# A minibinder against a GNAT family N-acetyltransferase

The target is a GNAT family N-acetyltransferase from Rheinheimera baltica, or possibly one domain of it. The site spans an N-terminal strand around Ile5, a helix face running from Gln103 to Val115, and a C-terminal stretch from Gly173 to Asn178.

Target sequence: MAIRIAPLVASDKTLFIALCTNQTIMQYVYTPLTVTQAAKLFAERLVPWHHKSSGWLSYTLVETVTEKKVGTIGLKIIDHQAAVAEVGFMLLSDAQGKGYASQALGLLCKQAFSVLKLHKLVAVCAAENSASVALLQKQGFQLEERLKNNTEINGVFVDDLRYGLVNNTVGNGYFLENN

Starting binder: MEEIKELLDRFKEKFPDLKNFDPDKLFEELKEAGYPQLFLYAEDKKGKKYDIFIDAYEEKIYYWR

A model of the two together, with the target as the first chain:
Amino acid sequence: MAIRIAPLVASDKTLFIALCTNQTIMQYVYTPLTVTQAAKLFAERLVPWHHKSSGWLSYTLVETVTEKKVGTIGLKIIDHQAAVAEVGFMLLSDAQGKGYASQALGLLCKQAFSVLKLHKLVAVCAAENSASVALLQKQGFQLEERLKNNTEINGVFVDDLRYGLVNNTVGNGYFLENN
Amino acid sequence: MEEIKELLDRFKEKFPDLKNFDPDKLFEELKEAGYPQLFLYAEDKKGKKYDIFIDAYEEKIYYWR
Repeated sequence: MAIRIAPLVASDKTLFIALCTNQTIMQYVYTPLTVTQAAKLFAERLVPWHHKSSGWLSYTLVETVTEKKVGTIGLKIIDHQAAVAEVGFMLLSDAQGKGYASQALGLLCKQAFSVLKLHKLVAVCAAENSASVALLQKQGFQLEERLKNNTEINGVFVDDLRYGLVNNTVGNGYFLENN
Repeated sequence: MEEIKELLDRFKEKFPDLKNFDPDKLFEELKEAGYPQLFLYAEDKKGKKYDIFIDAYEEKIYYWR
């Protein structure tokens, strides 16, 4: 089923809180947030973004047939001089296993490399998150580092894997603009 | 924002066979965003796939096919 990614807007607050507070969704990400913590983070994600921003550029994943919003995806520039950004995504439990994250990540990579002209994307996930590992590998990310005891989730430190994808795109795209 | 609506209409005119590319719906979605940019996959009648990125700040529509 095809998806699109749409800008995160104020009406997405309920979706965002549901993602961040869910134990199953967050089991490999971080300790689930309280509702208050998730609402505060959501407000930060709504701050208008531009290419010099230090916050997240955030989108929702939308099923095109049903118009249901099923997750979030985004990037944050972590080194403006080197043009490196971190990517991240979260899906509702019933939207997992349908190829949606893979499709959304493909679109985000095209924006990052062709439009934003970023040099490199990085992704960090728990070593036990086999679904995210498989997705990153399928998208061409290369394992760069295992970070021992890097993230505490529900009182337990877990290893993370850091993946990288370097921009090797040569201007394949076209554009239309007004004059 | 009116400039991006004209651009969406021109894009549909250039690629009239695209499915799931509705300028009016896309325009309304962009109006509410703090960073009005949108990605979608589209296909034409022959099954040719397009990735489309709409940027209302830069007033550009990028596409890959």

The 65-residue binder has two helices and three strands. Its first strand pairs with target Ile5, and its third with target Tyr174 and Leu176. All structures and changes in binding described here are computed, not measured. Each candidate is made from, and compared with, the best design so far, called the reference.

## The binder's helices and first two strands

E3Y+E29Q+Y41K+D51M is predicted to weaken binding, and the candidate has no reliable pose. In the reference, binder Glu29 and Asp51 form salt bridges with target Arg4 and Lys110, Tyr41 lies against target Leu107 and hydrogen-bonds to the Gln103 backbone, and the Glu3 backbone bonds to target Asn178. Losing both salt bridges may matter, but no change is isolated.

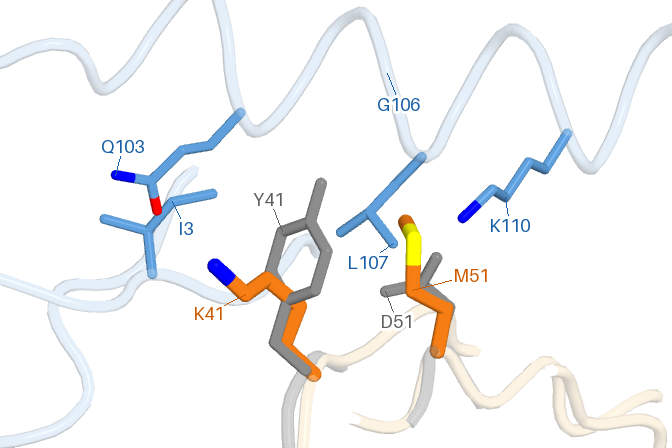
Y41K and D51M, overlaid on the reference pose near target Gln103, Leu107 and Lys110, with old side chains gray, new ones orange and target residues blue. The close-ups each come from a single predicted structure, whose polar contacts are dashed; the discussion ignores those that don't recur across predictions.

L7T gives a poorer predicted binder. Leu7, in the binder's first helix, rests against target Leu176, Glu177 and Asn178. The shorter, more polar threonine probably covers this patch less well, though its placement is uncertain.

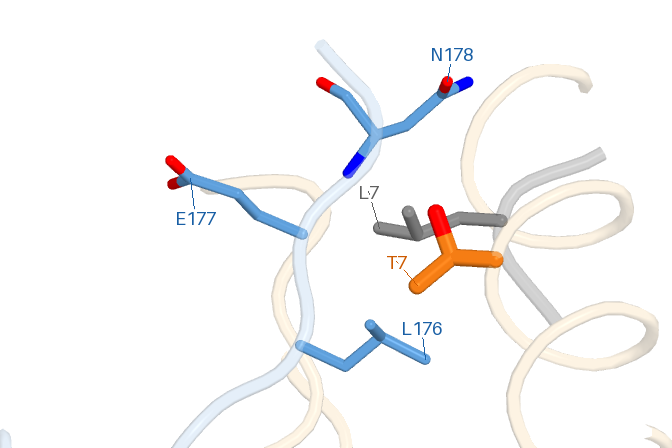
L7T beside target Leu176, Glu177 and Asn178.

F53E is predicted to destabilize the complex. Phe53, on the binder's second strand, contacts target Gln111 and Val115. No dependable pose emerges, but a charge beside the nonpolar valine is a plausible cost.

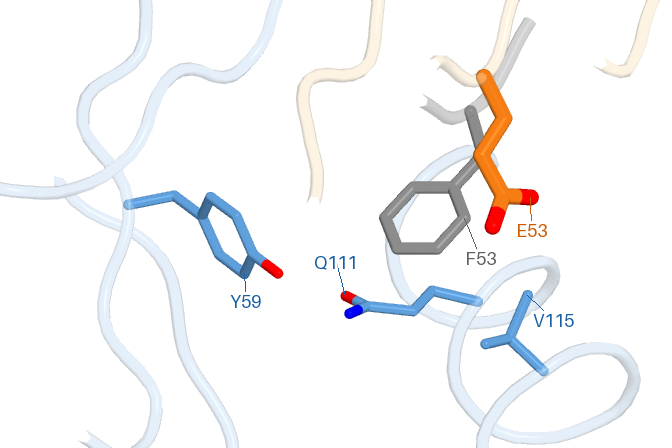
F53E with target Tyr59, Gln111 and Val115.

Q37N+F39L+L40E+D51Y is a predicted loss, with no well-defined complex. On the reference's first strand, Gln37 hydrogen-bonds to target Tyr59 and Gln111, Phe39 sits among target Ile5, Leu107 and Gln111, and Leu40 grazes target Arg4. Shortening the first two side chains could loosen these contacts, but Asp51's bridge to target Lys110 is removed too, so the cause is unresolved.

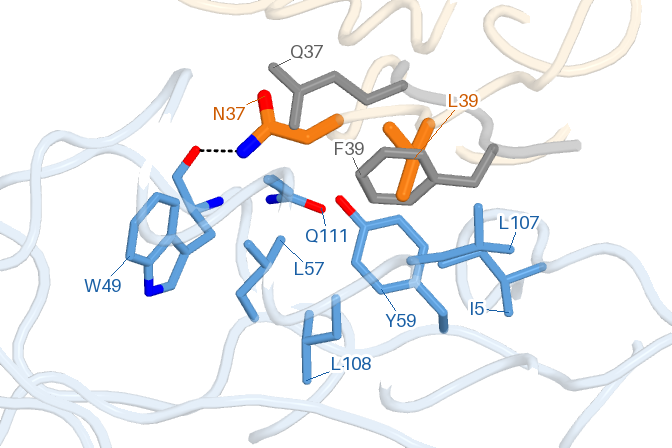
F39L and Q37N among target Ile5, Tyr59, Leu107 and Gln111.

With F11R, binding is predicted to weaken. Phe11 of the binder's first helix touches target Leu176, a hydrophobic pairing that a charged arginine is unlikely to reproduce. The candidate cannot be placed with confidence.

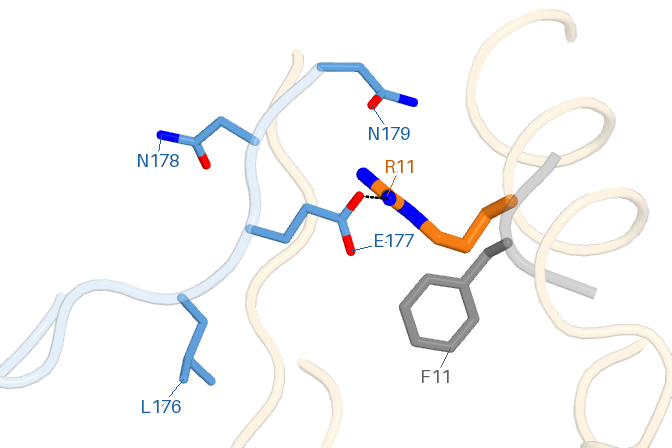
F11R near target Leu176, Glu177 and Asn178.

F53Q also yields a poorer predicted binder without a settled pose. Glutamine is neutral, so charge alone cannot account for both results at binder position 53. A long polar side chain may simply be ill suited to the spot by target Gln111 and Val115.

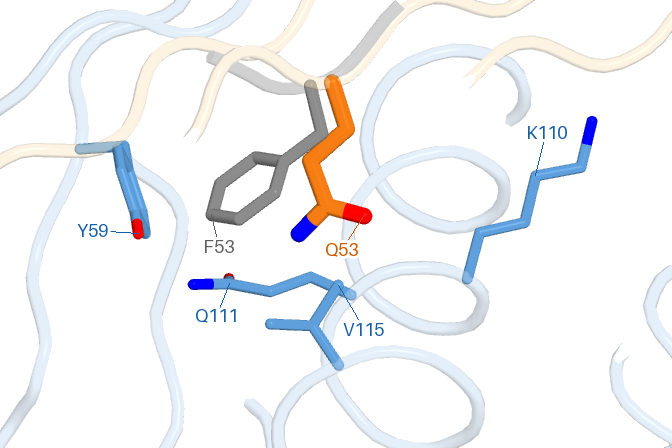
F53Q with target Lys110, Gln111 and Val115.

## The third strand and the interface rim

Y63D is predicted to destabilize the complex, leaving its geometry uncertain. Binder Tyr63 pairs with the backbone of target Tyr174 and lies against both Tyr174 and Phe175. Aspartate offers no ring to this aromatic patch and favors strands poorly, either of which could explain the result.

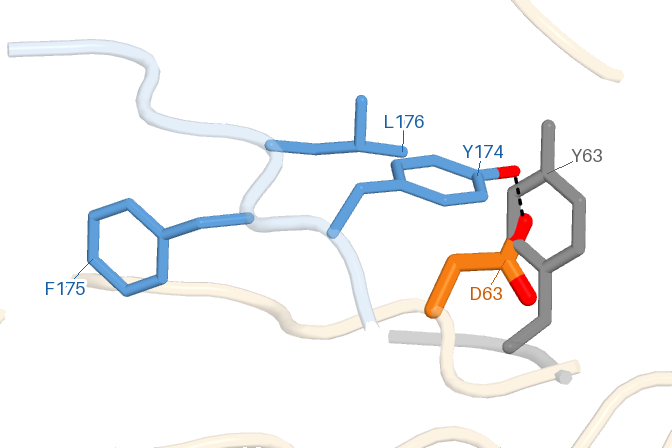
Y63D beside target Tyr174, Phe175 and Leu176.

A33D brings a predicted loss. Ala33, in the loop before the binder's first strand, touches target Pro7. A larger, charged group may fit badly against the proline ring, although there is no trustworthy pose to confirm it.

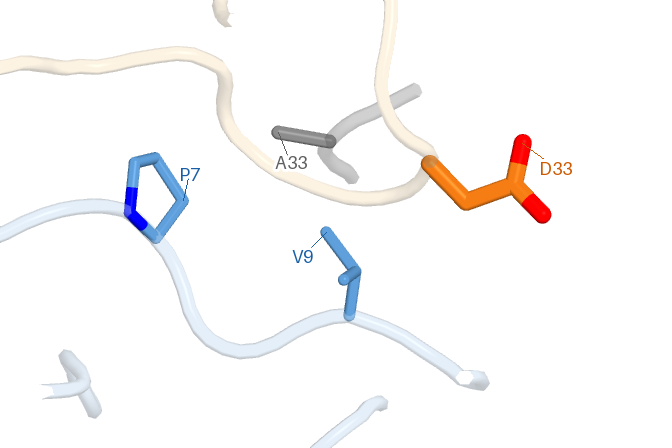
A33D near target Pro7 and Val9.

R10Y is predicted to weaken binding, again without a firm placement. Binder Arg10 lies along target Leu176 and hydrogen-bonds to Asn178 and the Glu177 backbone. Tyrosine can supply nonpolar surface, but probably not the same reach and hydrogen bonding.

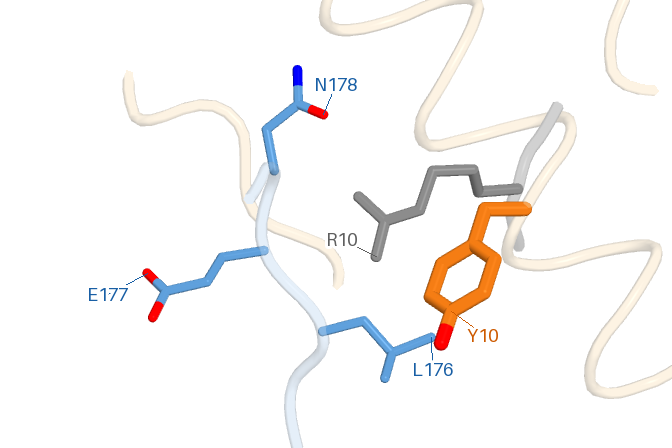
R10Y with target Leu176, Glu177 and Asn178.

R10I+Y35E+L38K+I61W makes a poorer predicted binder whose pose is unresolved. Besides removing Arg10, it puts charges where binder Tyr35 meets target Trp49 and Leu57 and where Leu38 meets target Ala6. It also enlarges Ile61, whose backbone pairs with target Leu176. Any of these could contribute.

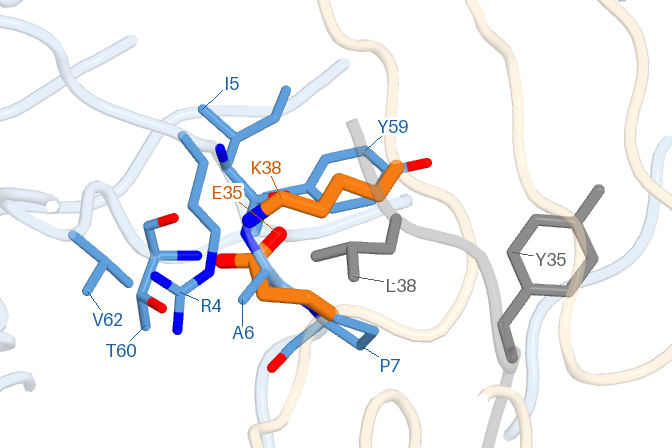
Y35E and L38K, overlaid on the reference pose near target Arg4, Ala6, Pro7 and Tyr59.

## The first strand and its surroundings

E29D+A33G+F39M+Y41V is predicted to stabilize the complex and becomes the reference. Binder Met39 keeps the backbone pairing with target Ile5 and the contacts with Ile5, Leu107 and Gln111, while also reaching Tyr59 and Leu108. Its flexible chain may fit this largely nonpolar pocket better than a rigid ring.

Binder Asp29 retains the bridge to target Arg4 and adds contact with Ala6. Val41 stays against target Leu107 but lacks the tyrosine's hydrogen bond to Gln103, and Gly33 only brushes target Pro7 and Val9. Elsewhere, binder Asn20 meets target Thr64. This comparison cannot apportion the gain among the four changes.

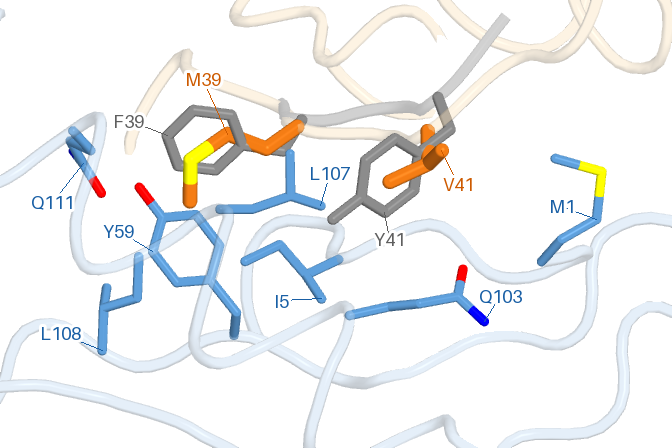
F39M and Y41V with target Ile5, Tyr59, Gln103, Leu107, Leu108 and Gln111.

L38M leaves predicted binding about the same and is not kept. Both residues lie against target Arg4 and Ala6, suggesting that either medium-sized nonpolar side chain serves here.

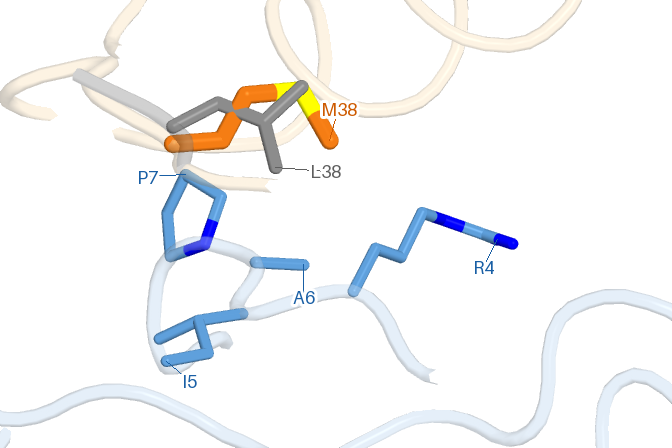
L38M beside target Arg4, Ile5, Ala6 and Pro7.

E43F is a predicted gain and is carried forward. Glu43, further along the binder's first strand, has no consistent target contact, whereas phenylalanine rests on target Ala2. This added nonpolar contact may help secure the strand. Other contacts shift as well: binder Tyr35 leaves target Trp49 for Ala6, Pro7 and Val9, Asn20 loses target Thr64, and Glu32 loses target Val9.

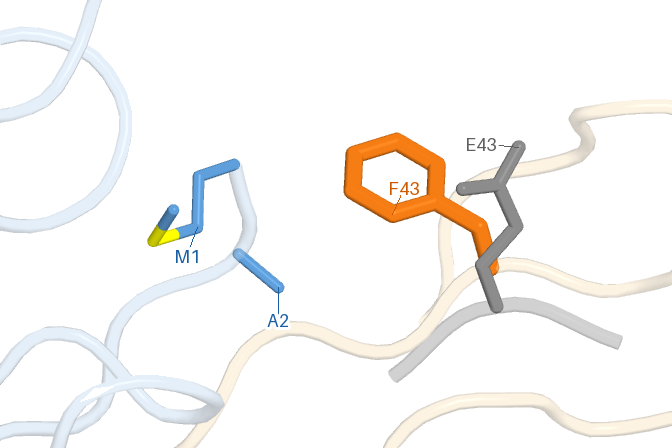
E43F near target Met1 and Ala2.

M39I is predicted to weaken binding sharply. Isoleucine keeps the pairing with target Ile5 and touches the same Ile5, Tyr59, Leu107 and Gln111, while binder Val41 loses contact with target Gln103. These contacts hardly explain so large an effect, though a branched side chain may fit the pocket less closely.

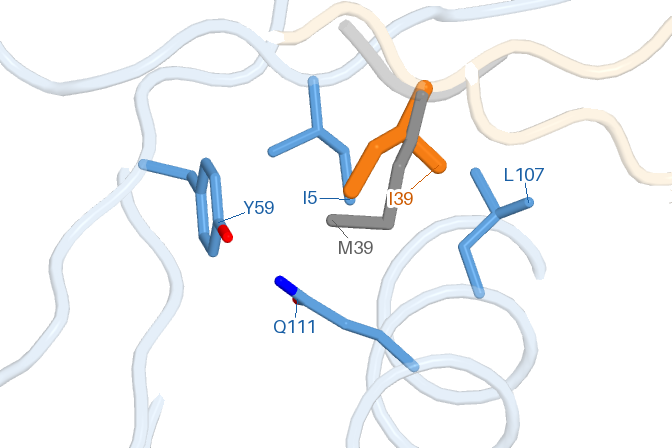
M39I among target Ile5, Tyr59, Leu107 and Gln111.

## Across the binder's three strands

F11K+P36N+E59N+Y63K is a large predicted loss, and no credible pose remains. Lysines replace binder Phe11, which contacts target Leu176, and Tyr63, which contacts target Tyr174 and Phe175. Binder Pro36 only skims target Pro7, as Glu59 does target Leu176 to Asn178. The lysines are the likelier cause, given the earlier results with charges at both positions, but they are not isolated.

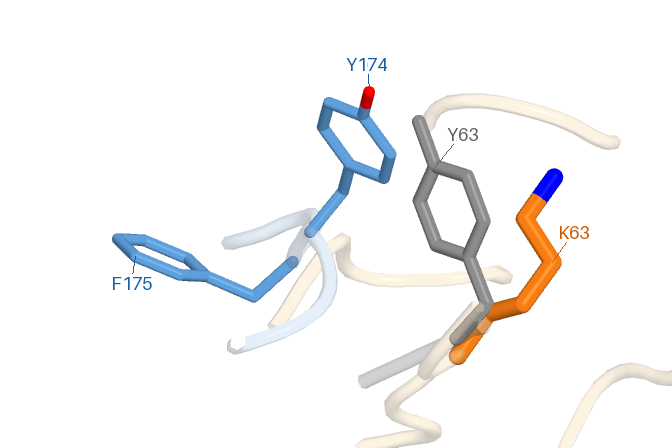
Y63K, overlaid on the reference pose beside target Tyr174 and Phe175.

F53A is predicted to strengthen binding and gives the next reference. Alanine retains only a faint contact with target Val115, where the phenylalanine lay. Meanwhile binder Glu32 regains target Val9, and Tyr35 leaves target Ala6, Pro7 and Val9. The ring is thus dispensable in this setting, and a small nonpolar residue may let the binder settle without the cost of a long polar chain. Glutamate and glutamine were tried in the starting design, however, so the comparison is indirect.

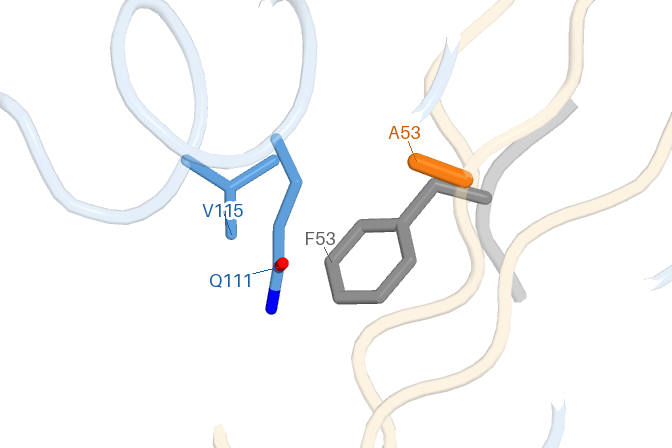
F53A with target Gln111 and Val115.

M39F, which restores the starting residue, produces a much poorer predicted binder. Phenylalanine has the same backbone pairing and the same neighbors, target Ile5, Tyr59, Leu107 and Gln111, while binder Asn20 loses target Ala2. The contacts reveal little, but this single change shows that Met39 matters to the prediction, perhaps because an unbranched, flexible chain conforms best to the pocket.

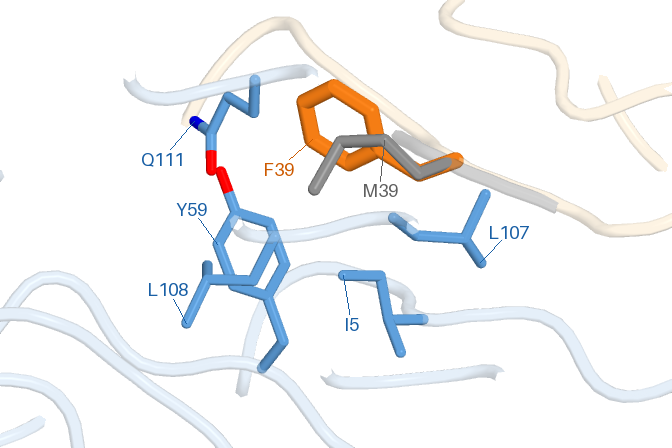
M39F among target Ile5, Tyr59, Leu107, Leu108 and Gln111.

F43W is predicted to destabilize the complex greatly. Tryptophan still touches target Ala2, but the backbone hydrogen bond between binder Val41 and target Ile3 disappears. The bulkier ring may push the paired strands apart.

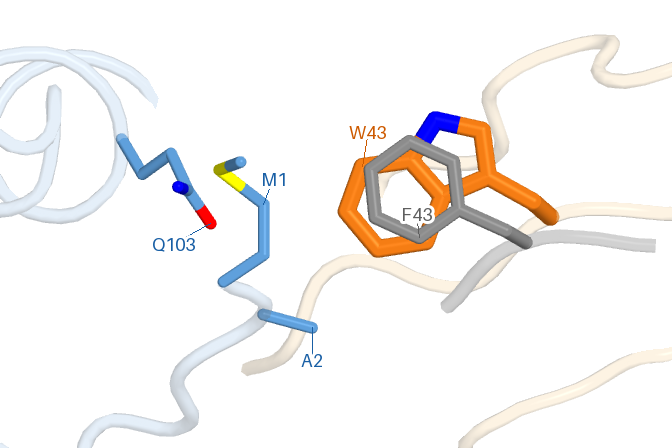
F43W near target Met1, Ala2 and Gln103.

## The final complex and the site's preferences

The best design carries E29D+A33G+F39M+Y41V+E43F+F53A. It is a far better predicted binder than the start, and its interface is modelled with confidence.

Final binder: MEEIKELLDRFKEKFPDLKNFDPDKLFEDLKEGGYPQLMLVAFDKKGKKYDIAIDAYEEKIYYWR

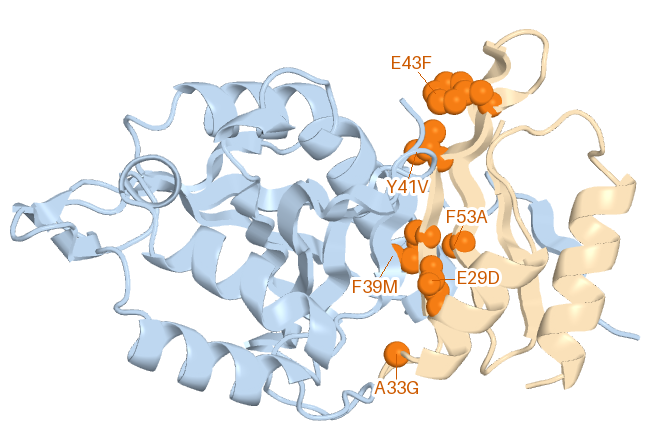
The whole final complex, with the target pale blue, the binder pale orange and side chains that differ from the start shown as orange spheres.

The predictions favor a binder that pairs strands with both ends of the target: binder positions 39 and 41 with target Ile5 and Ile3, and positions 61 and 63 with target Leu176 and Tyr174. Methionine is preferred at binder position 39 over isoleucine or phenylalanine, and phenylalanine at 43 over glutamate or tryptophan. Alanine suits position 53, and either leucine or methionine suits 38.

At the target's C-terminal stretch, the predictions favor keeping binder Leu7 and Phe11 against Leu176, Arg10 for hydrogen bonding, and Tyr63 against the aromatic patch. Acidic binder residues at 29 and 51 maintain bridges to target Arg4 and Lys110, though neither was tested alone. The predictions disfavor charges at binder positions 11, 33 and 63, long polar side chains at 53, and a small polar residue at 7.